Interviewer: The target is the phage gp6-like head-tail connector protein: MMYVTLERAKAHLGMDHDEDDTLISAYISAASGAVKNYLKSASAYEVERDSNDDPVLDSNGDPVYARDSNGAKEVRLEVQQAVLLLIGFFYKDRDENPDGAFEQGYLPKPVTALLYPLRDPALA

The starting design is a 93-residue minibinder: GLEELEELKEEFEKIAKEEGKEEGKDVNVNIAFAQHKNEAVIMILVWMEDEEGNDFLLLKILIPKGKIKSKKELSEKMQEVLEKLKEWLEKNQ

Co-folded model of the target and the binder:
Amino acid sequence: MMYVTLERAKAHLGMDHDEDDTLISAYISAASGAVKNYLKSASAYEVERDSNDDPVLDSNGDPVYARDSNGAKEVRLEVQQAVLLLIGFFYKDRDENPDGAFEQGYLPKPVTALLYPLRDPALA
Amino acid sequence: GLEELEELKEEFEKIAKEEGKEEGKDVNVNIAFAQHKNEAVIMILVWMEDEEGNDFLLLKILIPKGKIKSKKELSEKMQEVLEKLKEWLEKNQ
């Protein structure tokens, strides 16, 4: 799954050509998977909310997900931004070790700062 | 593309997850064929979560397909990546 579009990712990267489209798409997919795993049981998608800022529920008591103009579930803004930051990180480092392993520490703090507050619905 | 990569991808993912399990870690692997500046590459991303829930990227590798001339060379390169993963897991205990 891809939490941001290729077009959005290219805009974020300042990319005005198509030569890296399949690489950027692979980065979006990998970054989306990493964010999904970081969120644990929390949803990456927005719910519809009423005028009181309460979730809209269906007849079974389940959340109704917000949809964009194409009918797709709307990805939470924090999730989108985390994915964009990660692909920026992946793309920037691509040239430092083209033939070998590149080892890194923890996910960048800006990424975890966006996601950590979303993570804990399972612990409430 | 390389059908041989698909077979080795499954084996690599299995071994990487088993090695992580032995250290109490959930290792995740993303391997894809991609284009970079009109050159075919193999992208490998390995990342994990420790027992405390801290995520980090272990390895990011781009391998130009033009440098891999045989299934044997591909297998040897994937083994090198696996050995680096093992070394990293041992070092970060």

Where do they meet?

Designer: The binder lays three strands against the target's helices and a nearby loop. Binder Met43, Leu45 and Trp47 cover target Ala26, Ala30, Gly33, Ala34 and Phe90, while binder Glu49 forms salt bridges with target Lys40 and Arg119. All structures and outcomes here are computed predictions, untested by experiment.

Interviewer: Does Lys60Trp + Ile61His + Leu62Phe improve complementarity at the interface?

Designer: No, predicted binding worsens. In the starting binder's third strand, Lys60 hydrogen-bonds to the backbone of target Phe90 and Asp93, and binder Leu62 rests against target Leu23 and Arg94. The variant cannot be placed reliably. Three consecutive rings may be too bulky here.

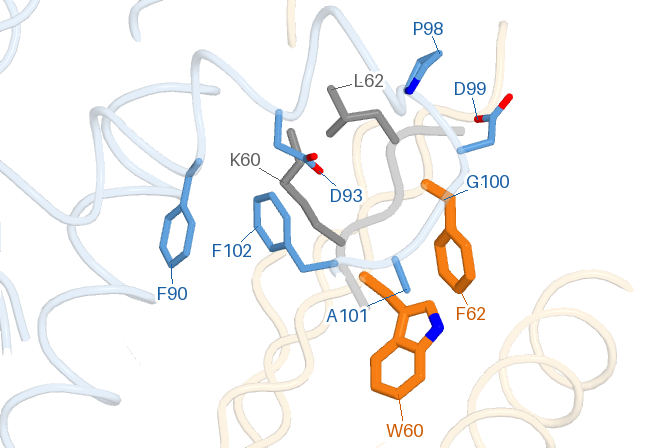
Lys60Trp and Leu62Phe near target Phe90 and Asp93, with old side chains gray, new ones orange and target residues blue. Throughout, dashed lines are the polar contacts of just the one model drawn; the description keeps to bonds found in a majority of the models.

Interviewer: Would Asn28Leu + Ala32Val + Ile61Arg be a step backward?

Designer: Yes, modelled binding worsens, and the pose becomes uncertain. Leucine cannot reproduce binder Asn28's hydrogen bond to target Asn37, and arginine puts a charge where binder Ile61 grazes target Ala101 and Phe102. Either could contribute.

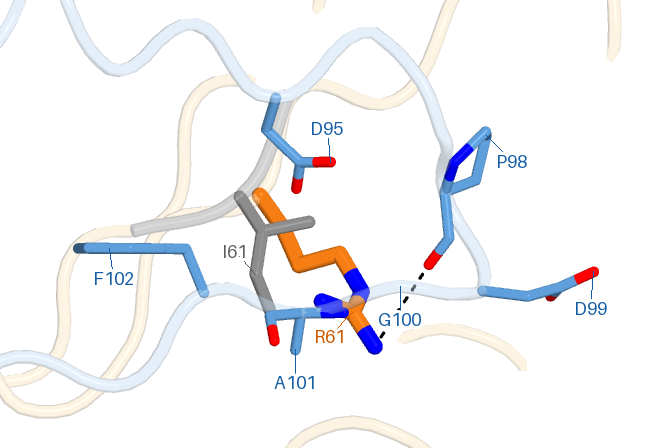
Ile61Arg beside target Asp99, Ala101 and Phe102.

Interviewer: Does Gln35Lys + His36Lys + Leu57Pro make this a weaker binder?

Designer: No, a far stronger one by prediction, and all three edits carry forward. On the binder's first strand, His36 contacts target Asp20, Leu23 and Arg94, whereas Lys36 forms a salt bridge with target Asp21. Binder residue 35 loses its backbone hydrogen bond to target Thr22, and residue 57 moves from target Gln104 to Tyr106. The whole pose shifts, bringing binder Asn30 onto target Gly33 and Ala34, so no single edit can take the credit.

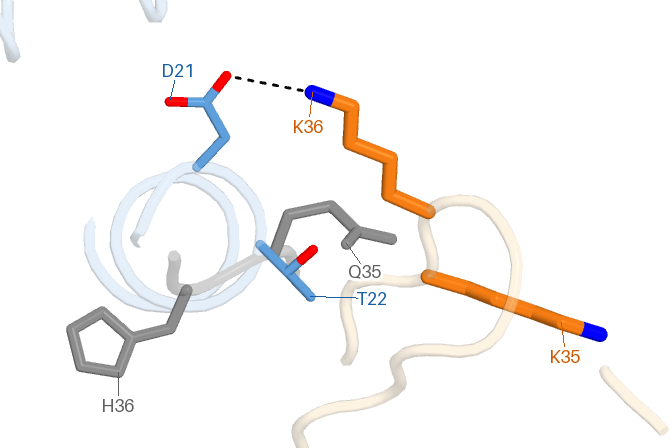
His36Lys and Gln35Lys near target Asp21 and Thr22, with the old binder laid onto the new pose.

Interviewer: Is Leu45Phe + Phe56Tyr + Trp88Ser a poorer binder than the best design so far?

Designer: Yes, it is predicted to be much poorer, with no dependable placement. Binder Leu45 fits against target Ala30 and Phe90, and binder Phe56 against target Tyr38, Leu107 and Thr112. Extra bulk or a hydroxyl may disturb those largely nonpolar contacts. Serine also removes the binder ring lying against target Gln104.

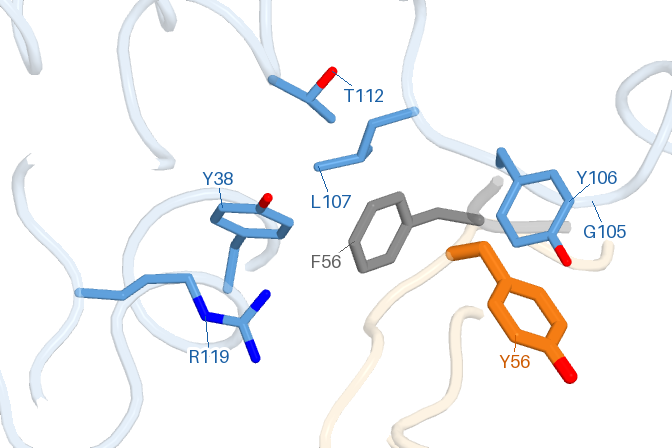
Phe56Tyr among target Tyr38, Leu107 and Thr112.

Interviewer: What's the verdict on Met43Ile + Leu59Thr + Lys77Ile?

Designer: Unfavourable, with much weaker predicted binding. Met43, on the binder's second strand, spans target Ala26, Tyr27, Ala30 and Phe90, while binder Leu59 and Lys77 only brush the target loop. The variant's pose is unresolved, and the contacts don't reveal which edit is responsible.

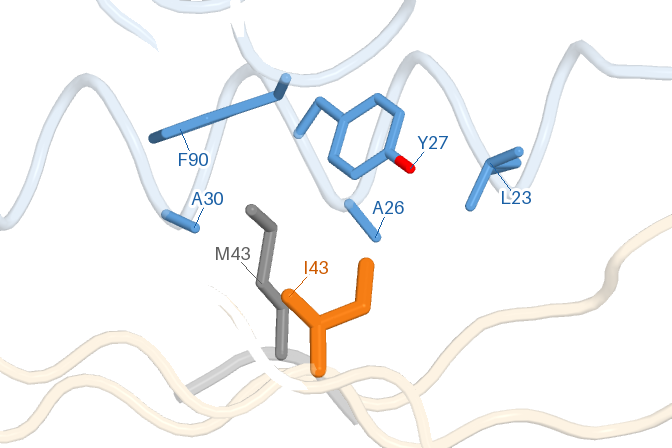
Met43Ile facing target Ala26, Tyr27, Ala30 and Phe90.

Interviewer: Does Ala32Ile + Asp55Glu + Leu59Pro improve the fit?

Designer: No, computed binding worsens sharply, and no clear arrangement emerges. Binder Ala32 sits against target Ala26, Ser29 and Ala30, where isoleucine may lack room. Glutamate keeps the charge that pairs binder Asp55 with target Lys109, but proline removes a backbone hydrogen-bond donor and could distort the third strand.

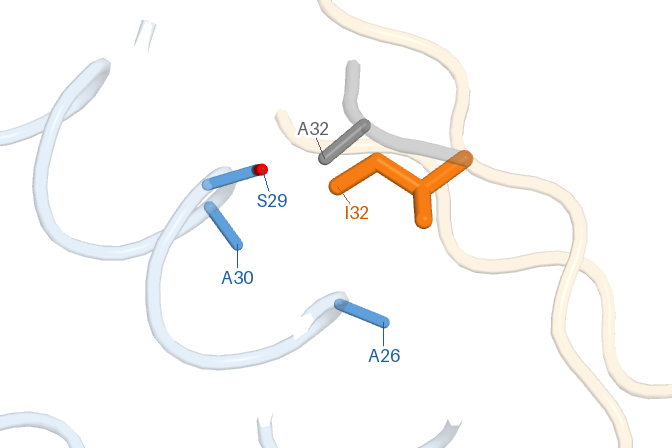
Ala32Ile against target Ala26, Ser29 and Ala30.

Interviewer: Would Asn28Asp + Asn30Asp + Leu58Pro set the binder back?

Designer: Yes, predicted binding falls a long way. Binder Leu58 pairs backbone to backbone with target Gly105, which proline would probably disrupt. Binder Asn30 hydrogen-bonds to the backbone of target Gly33, and aspartate lacks its side-chain donor. Without a trustworthy pose, both explanations remain inferences.

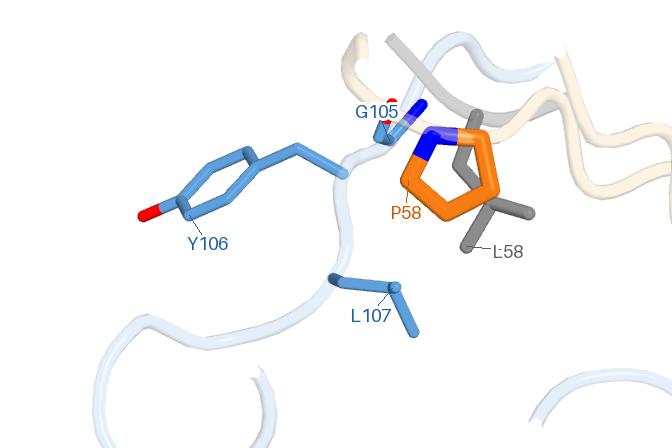
Leu58Pro alongside target Gly105, Tyr106 and Leu107.

Interviewer: Does Lys36Arg + Glu49Asp + Ile61Val weaken binding?

Designer: Yes, greatly, in the prediction. Binder residue 36 loses its salt bridge with target Asp21 and lies against target Leu23 and Arg94, where the positive charges may repel. Binder Asn30 also loses its hold on target Gly33 and Ala34. The other edits look milder: binder Asp49 pairs with target Lys40 as well as Arg119, and binder Val61 still meets target Phe102.

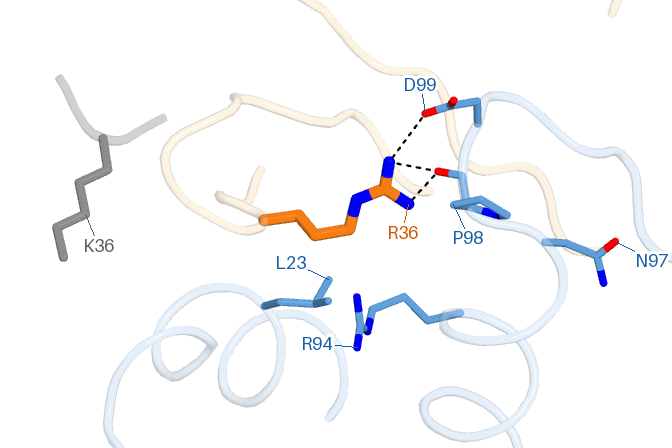
Lys36Arg near target Leu23 and Arg94, with the old binder laid onto the new pose.

Interviewer: Is Ala34Gly + Ile61Thr + Lys84Ser poorer than the best design so far?

Designer: Yes, it is expected to bind far more poorly, and its position is unclear. Binder Ala34 nestles against target Thr22, Ser25 and Ala26, while binder Ile61 and Lys84 touch target Phe102. Each edit removes nonpolar surface, which plausibly loosens both patches.

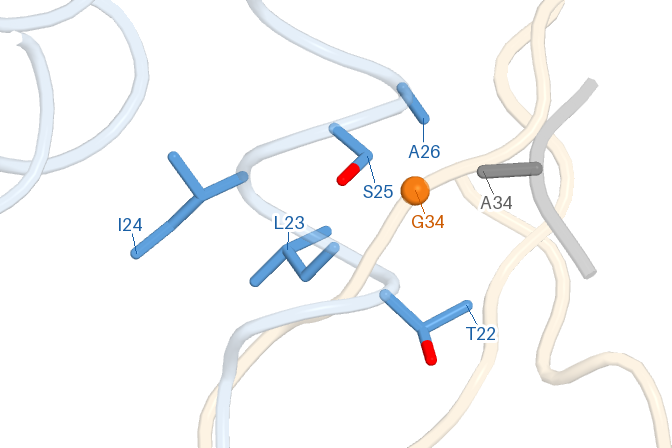
Ala34Gly near target Thr22, Ser25 and Ala26, with the variant laid onto the earlier design's pose.

Interviewer: What's the verdict on Glu49Lys + Pro64Arg + Trp88Tyr?

Designer: Unfavourable, with far weaker modelled binding. Reversing the charge of binder Glu49 removes its salt bridge with target Arg119, and binder Tyr88 does not keep tryptophan's contact with target Gln104. Arg64, in a binder loop, gains a salt bridge with target Asp20 and touches Leu23, but the pose shifts and those gains apparently fail to compensate.

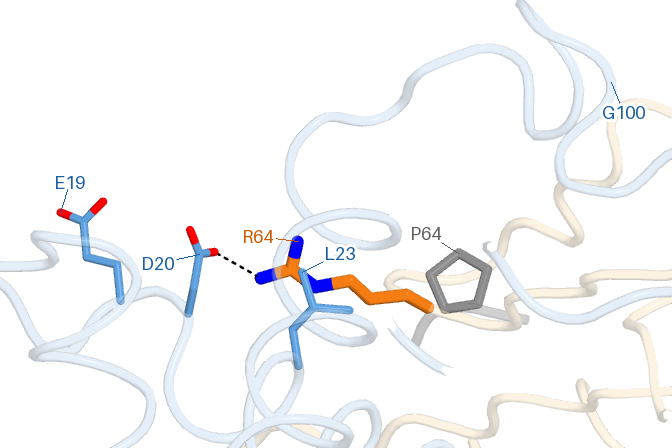
Pro64Arg near target Asp20 and Leu23.

Interviewer: Does Phe56Leu + Pro57Ile + Leu62Phe make the surfaces more complementary?

Designer: No, predicted binding is much worse, with no settled pose. These third-strand edits replace the ring against target Tyr38, Leu107 and Thr112, the proline against target Tyr106, and the leucine against target Leu23. All stay hydrophobic, suggesting that shape matters too.

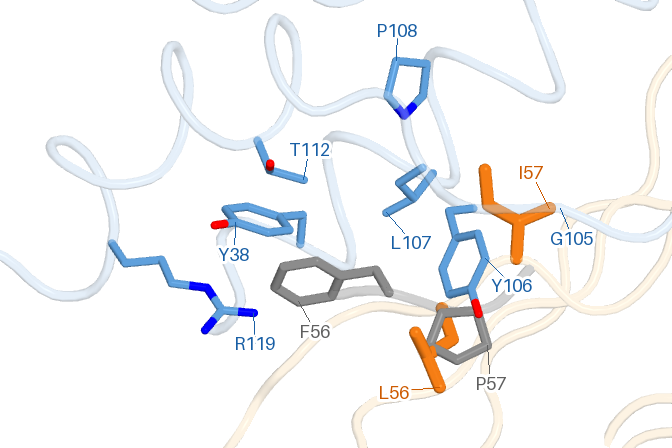
Phe56Leu and Pro57Ile near target Tyr38, Tyr106 and Leu107, with the variant laid onto the earlier design's pose.

Interviewer: Would Lys60Trp + Ile63Tyr + Lys77Thr be a step backward?

Designer: Yes, a large one for computed binding, leaving the complex poorly defined. In the best design so far, binder Lys60 touches target Phe90 and holds target Glu103 through both backbone pairing and a salt bridge. Tryptophan cannot supply that charge. Binder Ile63 and Lys77 hardly reach the target, so Lys60Trp is the likeliest cause, though it is never tested alone.

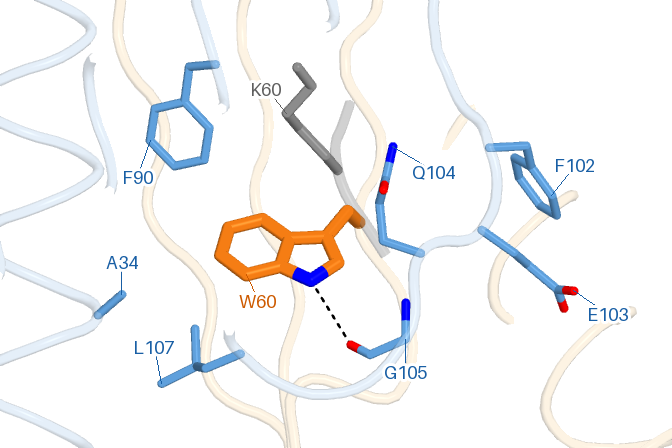
Lys60Trp near target Phe90 and Glu103.

Interviewer: Does Ala40Leu + Leu59Phe + Glu80Pro make a weaker binder?

Designer: Yes, a much weaker one is predicted, without a reliable pose. Binder Ala40 only skims target Thr22, as binder Leu59 does target Glu103 and Gln104, so their contacts explain little. Binder Glu80 leans on target Phe102 from the binder's second helix, which proline could kink.

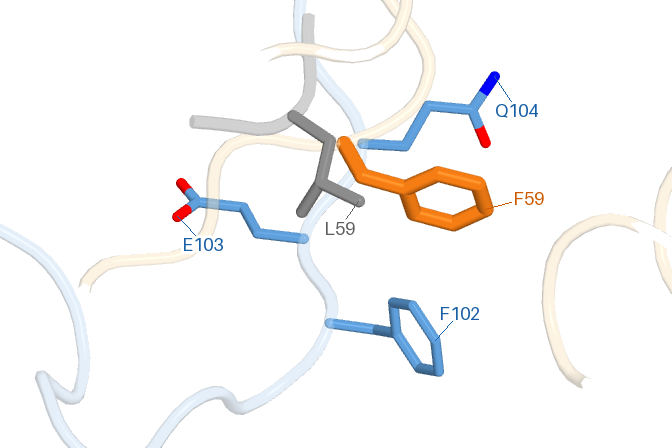
Leu59Phe beside target Phe102, Glu103 and Gln104.

Interviewer: Does Trp47Val + Leu58Arg + Leu62Ser bind more poorly than the best design so far?

Designer: Yes, far more poorly by prediction, and it finds no convincing placement. Binder Trp47 covers target Ala34, Asn37, Tyr38 and Leu107. Binder Leu58 meets target Tyr106 and Leu107, and binder Leu62 meets target Leu23. Smaller, charged or polar replacements probably strip away much of this hydrophobic packing.

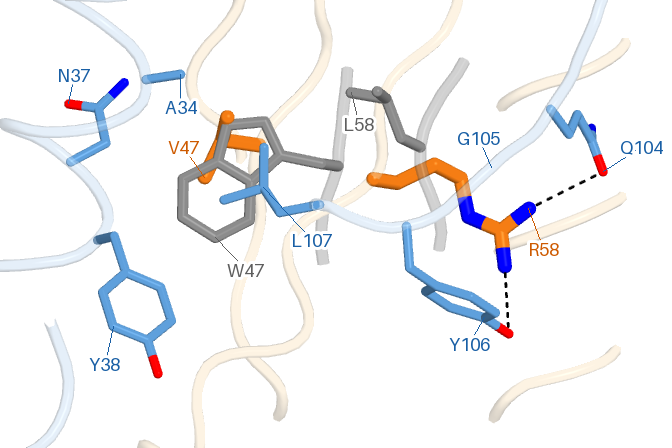
Leu58Arg and Trp47Val near target Ala34, Tyr38, Tyr106 and Leu107.

Interviewer: What's the verdict on Lys36Asp + Asp55Met + Pro57Leu?

Designer: Favourable: predicted binding improves, and these edits carry forward. The third strand's pairing slides by one residue. Binder residue 55 gives up its salt bridge with target Lys109 and, as methionine, takes over binder Phe56's role, lying against target Tyr38, Leu107 and Thr112 and pairing with Leu107's backbone. Binder Leu57, which restores the donor proline lacks, pairs with target Gly105.

Binder Asp36 touches target Thr22 in place of the salt bridge to Asp21, and binder Asp26 and Glu49 gain salt bridges with target Lys40. A nonpolar residue 55 may favour the new alignment, but its effect isn't isolated.

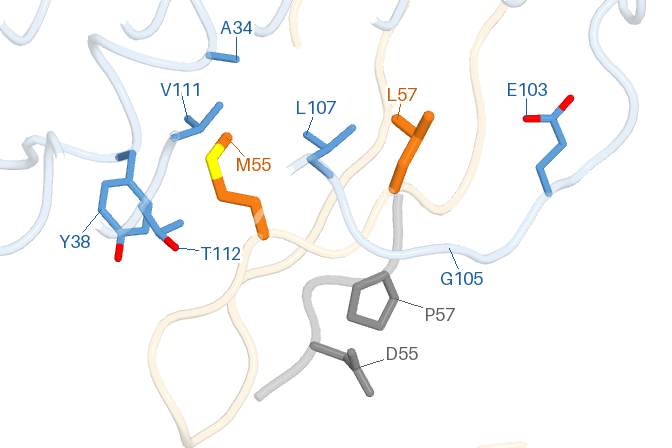
Asp55Met and Pro57Leu near target Tyr38, Gly105, Leu107 and Thr112, with the old binder laid onto the new pose.

Interviewer: Does Met43Ile + Leu62Met + Lys84Leu improve complementarity?

Designer: No, predicted binding is about the same, so these edits aren't kept. Binder Ile43 retains target Ala26, Tyr27 and Ala30 but loses Phe90. Binder Met62 and Leu84 still touch target Leu23 and Phe102 respectively, and binder Lys60 gains hydrogen bonds to target Tyr27 and the Phe90 backbone. Since Met43Ile is tolerated here, the earlier loss with it may reflect its companion edits or the different pose.

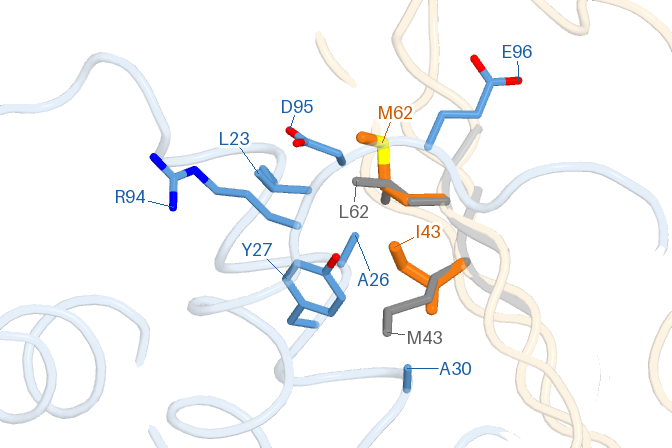
Met43Ile and Leu62Met near target Leu23, Ala26, Tyr27 and Ala30.

Interviewer: Which design ranks highest overall?

Designer: The one differing from the start by Gln35Lys + His36Asp + Asp55Met, with far better predicted binding: GLEELEELKEEFEKIAKEEGKEEGKDVNVNIAFAKDKNEAVIMILVWMEDEEGNMFLLLKILIPKGKIKSKKELSEKMQEVLEKLKEWLEKNQ

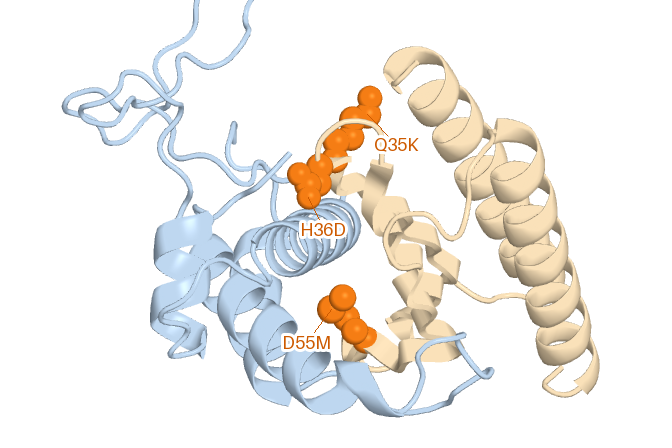
The final complex, with the target pale blue, the binder pale orange and side chains that differ from the start as orange spheres.

Interviewer: What does this target want from a binder?

Designer: The predictions favour a hydrophobic sheet face over the target's helices. On the binder, that means small Ala32 and Ala34 where the fit is close, aliphatic side chains at 43, 45 and 62, and a broad tryptophan at 47. Binder Asn30 supplies a hydrogen bond to target Gly33, and acidic binder residues 26 and 49 suit the target's basic patch of Lys40 and Arg119.

They also favour a third strand that pairs with the backbone of target Glu103, Gly105 and Leu107, with nonpolar binder residues from 55 to 59 and Trp88 helping to cover target Phe102.

Designs fare worse with proline at binder 58, 59 or 80, large rings at 60 or 62, lysine at 49, or arginine at 36 beside target Arg94. Because the edits always come in groups, each of these preferences is an inference.